The target was a transglutaminase-like superfamily protein from the Bacteroidota/Chlorobiota group, or possibly one domain of it: MKVLPNFTIEAKGNISEEFLKRSILSFHQATSYIQNLVYGRNSNKDDLTTVLTDNRGTCSTKHAILNQLAIEHEMNDIKLMLGIFKMNAINTPITASTLSKNHLEYIPEAHTYLKHKDNYFDFTRRNSSPNNFLNDLLFETEIQASEINQGKIQIHKTFLVDWLNKNTDINYSLNDLWEIREQCIRDLSQ

The starting binder was a nanobody, numbered here sequentially along its chain: QVQLQESGGGLVQAGGSLRLSCVASGRAVSEIPIVWFRQAPGKERKFVAAIEGDSIQYAESVKGRFTISRDNAKNTVHLQMNSLKPEDTAVYYCHSLDFTTFEPYWGKGTQVTVSS

A model of the two together, with the target as the first chain:
């Protein structure tokens, strides 16, 4: 099994200090702690420390806080990634009903994760694995932590417009498709 | 449950020394991180020093003056504080996080006062 570099956390910035306040002393301890946090929206996506103060985060904010921790320690080759994958009933079974009701085999869905060299890491939930999305990956790009809100949405919607143009059998507007996607996300949060 | 109890605080002249102890129960100090923090009045708690296994780390402000060590037989972590300065005045806390349960544990703190 491939692993991320493990480095000692030093007081090198605001993110580092928030981990140290909680006796989290190494990067692998940080990834374990973050992966164990409840999945949910933290109070301020623009303040990544709220992942720790609220004890929760999304795939975006969980991976962004870990990416910023690595950057504070000059570990710039641990990349924050945005991938678009085929979210379907096989890799995401809870979406099966919504997809079937709307006559979709899949929806291209955005996911945030970490990449180091050619290796993938997903700390979203305790049972998360890159294997949940890699075989269905359509597109990926590196993003910065500042892009996890509006930048992510723009990349995702741009992909969906192109996808709808190439899949003319699908008779949804972008707005209709986005609402179906939002229903899938609500299903996942239940 | 892990319980942590600090001792060894007191009043000391600048340039003097104190030795703090953090006694643990419920878990062996060899199996968990033990981290010292300090908190001056009206300020946030700040990292001072940590020991976990063979790994030791110090805040830059105390490096060279403070030494953290572990006594497994007494289930105790010590913080030897030398060349004390008035800015070292604070309540000193020991803390641990159990990475199997993700439960934090704090001691009640011990006061260190350094007079000029």
């Amino acid at each position: 099994m491939k692993v991320l570099p493990n480095f000692t956390i030093e007081a090198k910035g605001n993110i580092s200090e928030e981990f140290l306040k909680r006796s989290i002393l190494s990067f692998h301890q940080a990834t374990s702690y973050i992966q164990n946090l409840v999945y949910g929206r933290n109070s301020n996506k623009d303040d990544l420390t709220t992942v720790l103060t609220d004890n929760r985060g999304t795939c975006s904010t969980k991976h962004a806080i870990l990416n910023q921790l690595a950057i504070e320690h000059e570990m710039n080759d641990i990349k924050l990634m945005l991938g678009i994958f085929k979210m379907n009933a096989i890799n995401t079974p809870i979406t099966a009903s919504t997809l079937s009701k709307n006559h979709l085999e899949y929806i291209p869905e955005a996911h945030t994760y970490l990449k180091h060299k050619d290796n993938y890491f997903d700390f979203t939930r305790r049972n998360s694995s890159p294997n949940n999305f890699l075989n269905d990956l359509l597109f990926e790009t590196e993003i910065q932590a500042s892009e996890i809100n509006q930048g992510k949405i723009q990349i995702h919607k741009t992909f969906l417009v192109d996808w709808l143009n190439k899949n003319t059998d699908i008779n949804y507007s972008l707005n209709d498709l986005w609402e179906i996607r939002e229903q899938c996300i609500r299903d996942l949060s239940q | 449950q892990v319980q942590l109890q600090e001792s060894g605080g007191g009043l000391v002249q600048a340039g003097g020394s104190l030795r703090l102890s953090c006694v643990a129960s419920g878990r062996a100090v060899s199996e968990i991180p033990i981290v010292w923090f300090r908190q001056a009045p009206g300020k946030e708690r700040k990292f001072v020093a940590a020991i976990e296994g063979d790994s030791i780390q110090y805040a830059e402000s105390v490096k060279g003056r403070f030494t953290i060590s572990r006594d497994n037989a007494k289930n105790t972590v010590h913080l030897q504080m030398n060349s004390l300065k008035p800015e070292d005045t604070a309540v000193y806390y020991c803390h641990s996080l159990d990475f199997t349960t993700f439960e934090p544990y704090w001691g009640k703190g011990t006061q260190v006062t350094v007079s000029s």

The site comprised the target's helical residues L20, K21, R22, Q29, S32, Y33 and N36, with loop residues T8, I9, E10, S23, I24, L25, L37 and R126. Initially, the binder's framework and CDR1 lay against L20, K21, S23 and L25, its E44 forming a salt bridge with K21. CDR2 reached I9, L25 and Q29, while CDR3 stretched from R22 to N36. All structures and outcomes described here were computational predictions, and none came from an assay. Each round mutated the incumbent, the best design so far.

Round 1 introduced F102N in CDR3, and the variant was predicted to bind tighter than the starting design. The phenylalanine had rested against the target's S32, Y33 and N36. Asparagine still touched Y33 but also hydrogen-bonded to its backbone and to N36, and the binder's F99 gained a backbone hydrogen bond to N36. This polar patch apparently suited an amide better than a ring. The variant became the incumbent.

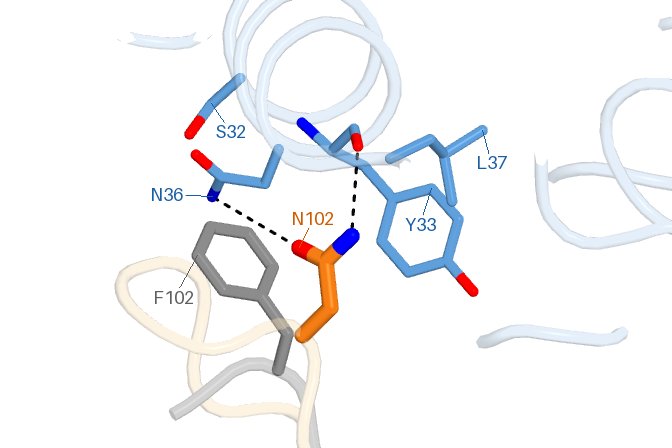
F102N beside target S32, Y33, N36 and L37, with the old side chain in gray, the new in orange and target residues in blue. These views use one predicted model apiece and draw its polar contacts as dashes; the text counts only contacts that most of the models share.

In round 2, Q57R/F99H left the nanobody a far weaker binder in the prediction. Q57, in CDR2, had touched the target's T8, while F99, in CDR3, had packed against I24 and Q29 and bonded through its backbone to S32 and N36. The variant could not be placed reliably on the target, and the pair, which was discarded, did not reveal which mutation was responsible.

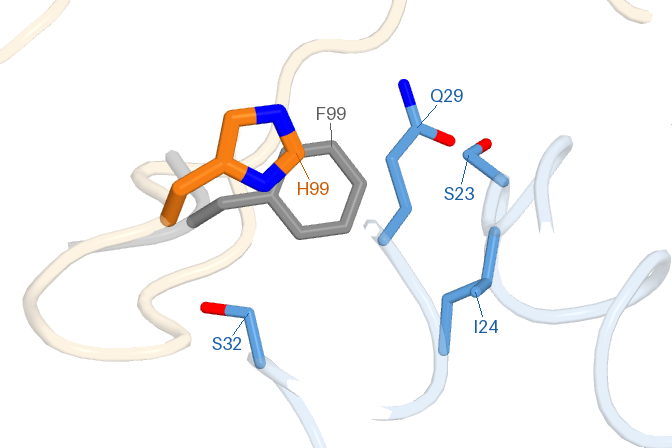
F99H with target S23, I24, Q29 and S32.

Round 3 tested F99H alone, and this variant was expected to lose much of its affinity. Again no dependable binding pose emerged, so histidine sufficed to unsettle this incumbent, perhaps because its smaller, more polar ring covered the target's I24 less well. It was not kept.

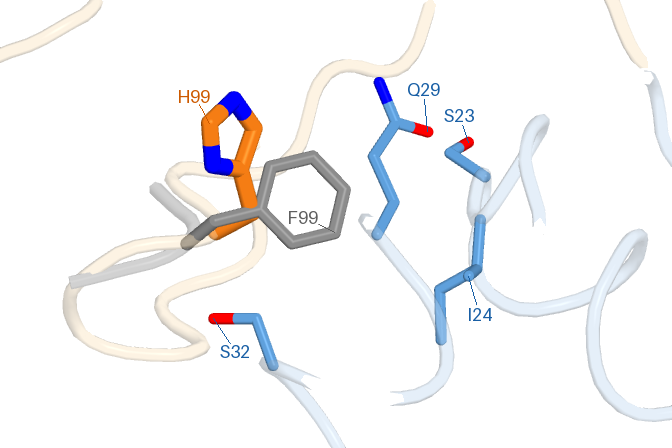
F99H near target S23, I24, Q29 and S32.

The E52Q/N102F variant of round 4 was computed to bind far more weakly than the incumbent and was dropped. It removed the charge from the CDR2 glutamate that hydrogen-bonded to the target's Q29, and reversed the mutation that had supplied hydrogen bonds to Y33 and N36. Its position on the target was uncertain, and the cost could not be divided between the mutations.

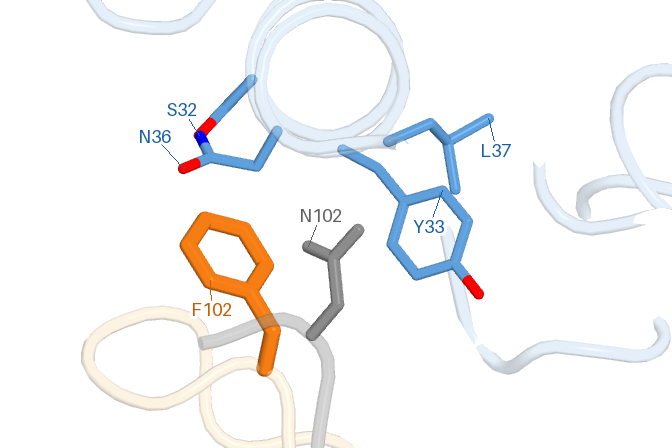
N102F with target S32, Y33, N36 and L37.

In round 5, H95L/L97Y in CDR3 made for a much weaker predicted binder, which was rejected. H95 had hydrogen-bonded to and packed against the target's S23, and L97 had nestled against I24 and Y33. No credible complex was obtained. Leucine cannot supply a side-chain hydrogen bond and tyrosine needs more room, so either mutation could have contributed.

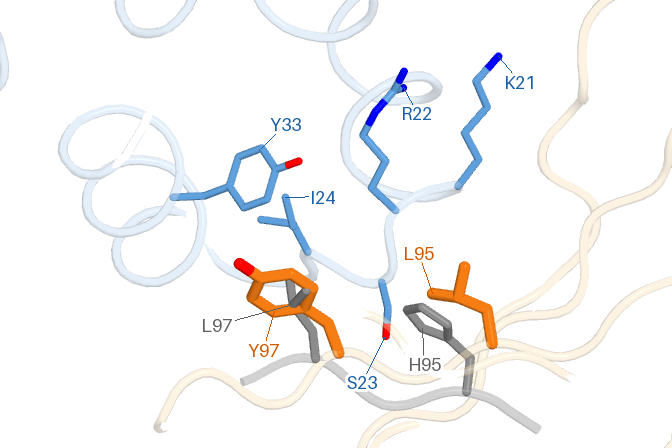
H95L and L97Y with target K21, R22, S23, I24 and Y33.

Round 6 combined E52R/L97D, and the variant was predicted to suffer a large loss of affinity. It lacked a trustworthy pose and was set aside. Arginine reversed the charge facing the target's Q29, while aspartate put a charge where leucine had met I24 and Y33. Burying a carboxylate against nonpolar groups is generally costly, although its effect was not isolated here.

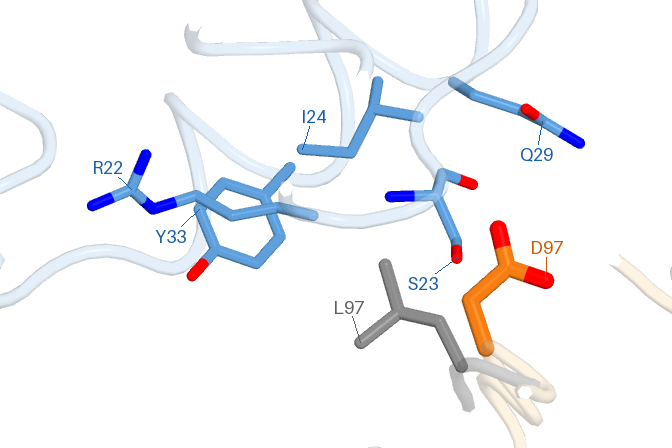
L97D with target R22, S23, I24, Q29 and Y33, the variant superimposed on the incumbent's pose.

Against the incumbent, the I32L/P104D variant of round 7 bound tighter in the model. Neither the binder's position 32, in CDR1, nor 104, in CDR3, touched the target consistently before or after, and H95 lost its packing against S23. The contacts therefore did not explain the gain, though an effect on loop shape was conceivable. Both mutations were carried forward.

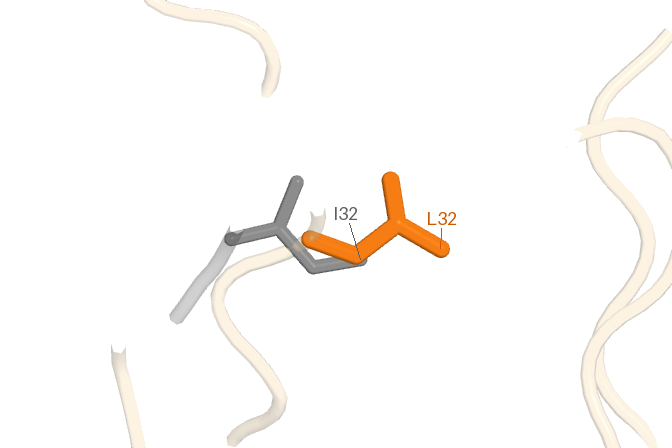
I32L, with no target residue close enough to be drawn.

Round 8 applied F99H to this new incumbent and left it about as good a binder by prediction. Phenylalanine had packed against the target's I24, Q29 and Y33, with backbone bonds to S32 and N36. Histidine engaged only Q29, by packing and a hydrogen bond, which may have offset the losses. The contrast with round 3 suggested that I32L/P104D had made the mutation more tolerable, but the incumbent stayed.

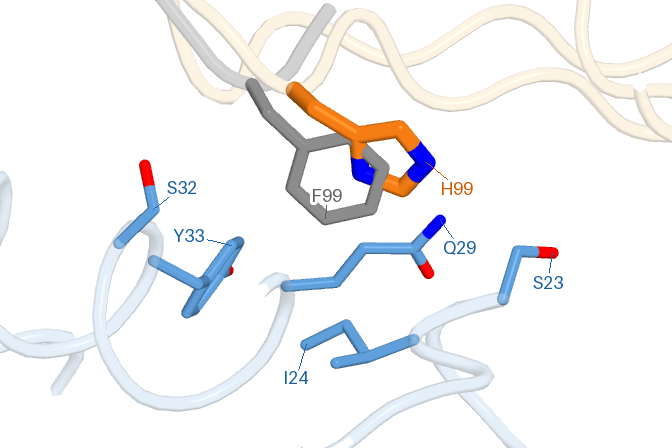
F99H with target S23, I24, Q29, S32 and Y33.

With F99Q/T100Q in round 9, the variant was expected to lose affinity heavily. A flexible amide replaced the ring that had covered the target's I24, Q29 and Y33, and another replaced a CDR3 threonine that had only grazed N36 and R126. The complex could not be modelled with confidence. Lost nonpolar packing was a plausible but unisolated cause, and neither mutation was retained.

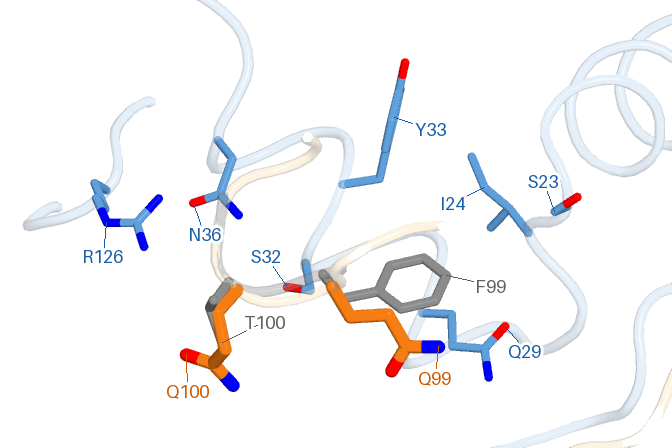
F99Q and T100Q with target S23, I24, Q29, S32, Y33, N36 and R126.

Round 10 made the single mutation L97F, for which predicted binding was far weaker than the incumbent's. Leucine had fitted among the target's S23, I24 and Y33, whereas the variant found no reliable pose and was discarded. Since phenylalanine is also hydrophobic, the position seemed to require the right size and shape as well, consistent with the earlier tyrosine and aspartate variants.

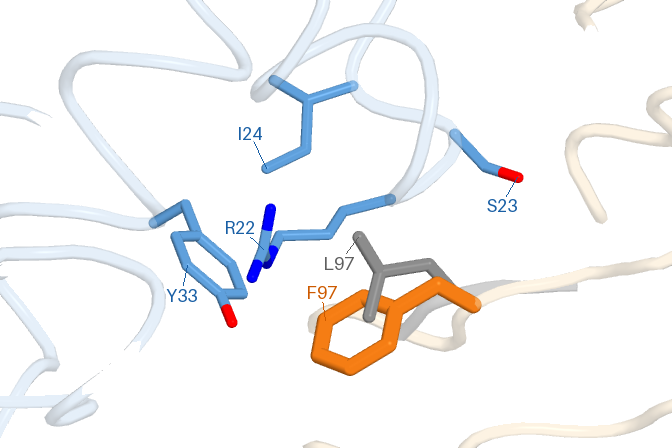
L97F with target R22, S23, I24 and Y33.

In round 11, H95F left the design a much weaker binder as computed. Histidine had hydrogen-bonded to the target's S23, which phenylalanine cannot do. The nanobody adopted a different pose, with F95 against T158 and V161, outside the original site. This suggested that histidine helped to fix the binder's placement, and it was retained.

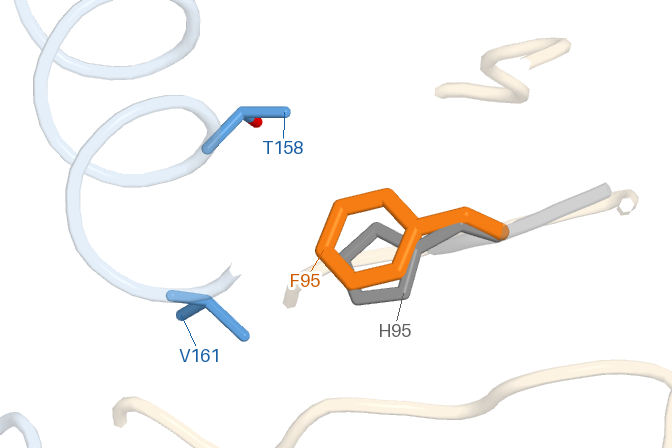
H95F with target T158 and V161, the incumbent superimposed on the variant's pose.

Round 12 tested Q57R alone, and the variant was predicted to gain affinity. Glutamine had only brushed the target's T8, I9 and L25. Arginine packed against T8, hydrogen-bonded to the backbones of I9 and L25, and formed a salt bridge with E10. Its length and positive guanidinium group appeared well matched to backbone carbonyls beside an acidic residue. Q57R joined the incumbent.

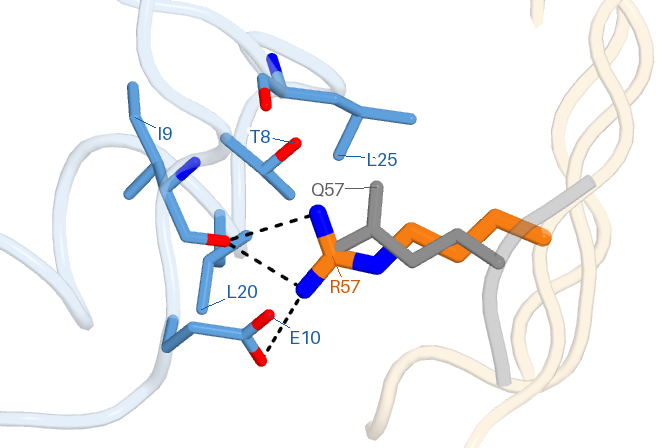
Q57R with target T8, I9, E10, L20 and L25.

The H95Q/F99S variant of round 13 was modelled as binding more weakly than the incumbent and was not adopted. The pose shifted, so that H95's bond to the target's S23 gave way to marginal contact with T158 and V161. Position 99 left I24, Q29 and N36, the serine instead hydrogen-bonding to Q154 and, through its backbone, to K157. The move recalled H95F, although either mutation could have caused it.

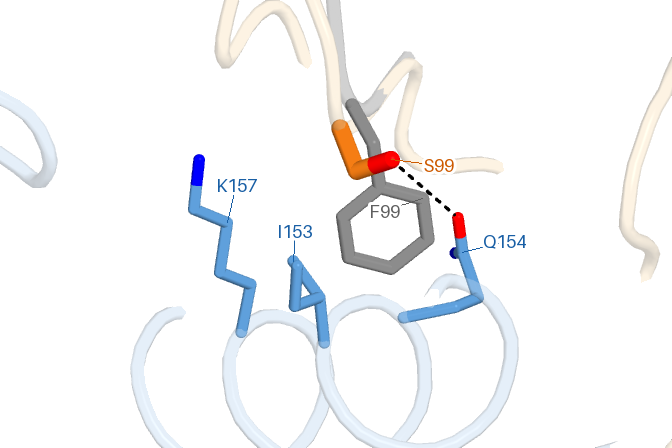
F99S with target I153, Q154 and K157, the incumbent superimposed on the variant's pose.

Round 14 returned to F99H, now alongside R57, and it left the nanobody a weaker predicted binder. Histidine packed against and hydrogen-bonded to the target's Q29 but lost I24. Its backbone bonded to S32 rather than N36, which was taken up by the backbone of the binder's T100. These polar contacts apparently fell short in this background, though why they had sufficed in round 8 was unclear. F99 stayed.

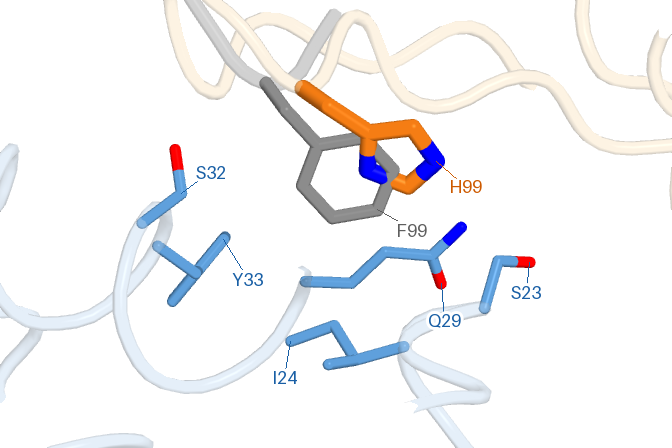
F99H among target S23, I24, Q29, S32 and Y33.

In round 15, the R57L/T101S variant was expected to lose a great deal of affinity. Leucine packed against the target's T8 and L25 but forfeited the backbone hydrogen bonds and the E10 salt bridge. In CDR3, serine skimmed N36 and R126 just as threonine had, and F99 gained contact with Y33. Losing arginine was the likelier cause, although T101S was never tested separately. The pair was rejected.

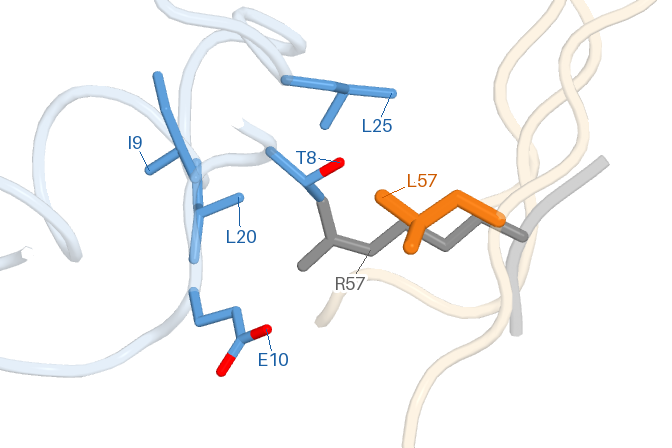
R57L with target T8, I9, E10, L20 and L25.

Round 16 introduced F99Y, and the variant was predicted to bind more weakly than the incumbent. Tyrosine kept the packing against the target's Q29 and the backbone bond to N36, adding hydrogen bonds to Q29, S32 and the S23 backbone, while the binder's T100 backbone also bonded to N36. Like histidine, however, it lost I24. The extra bonds may not have repaid that loss and the cost of desolvating a hydroxyl, and the incumbent stood.

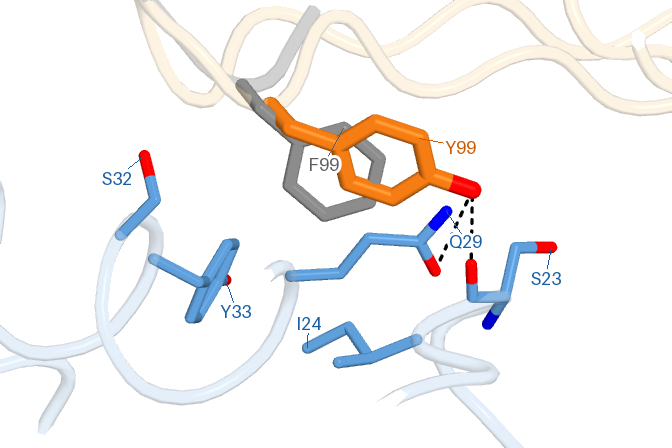
F99Y with target S23, I24, Q29, S32 and Y33.

The best design overall was that of round 12, carrying I32L/Q57R/F102N/P104D. It was predicted to bind far better than the start, through a confidently modelled interface: QVQLQESGGGLVQAGGSLRLSCVASGRAVSELPIVWFRQAPGKERKFVAAIEGDSIRYAESVKGRFTISRDNAKNTVHLQMNSLKPEDTAVYYCHSLDFTTNEDYWGKGTQVTVSS

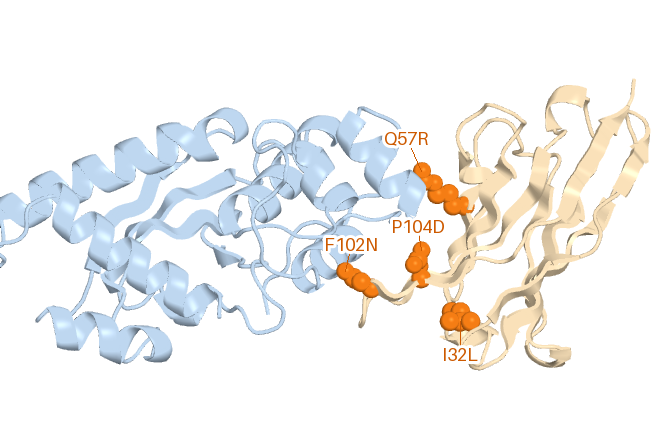
The whole final complex, with the target in pale blue, the binder in pale orange and side chains differing from the start as orange spheres.

Taken together, the predictions favored polar side chains at the ends of the site and closely fitted ones between. These were a long, positive arginine at binder position 57 for the target's E10 and nearby backbone, an asparagine at 102 for Y33 and N36, a histidine at 95 for S23, a leucine at 97 for I24 and Y33, and a phenylalanine at 99 for I24 and Q29. I32L/P104D was favored as a pair, without lasting contacts of its own. The binder's E52 bonded to Q29 but was only mutated in combination, and the contacts made by its V35, F37, E44 and F47 went untested. The predictions argued against aromatic bulk at 97, replacing H95, giving up the charge at 57, and polar substitutes at 99, which at best broke even despite offering new hydrogen bonds.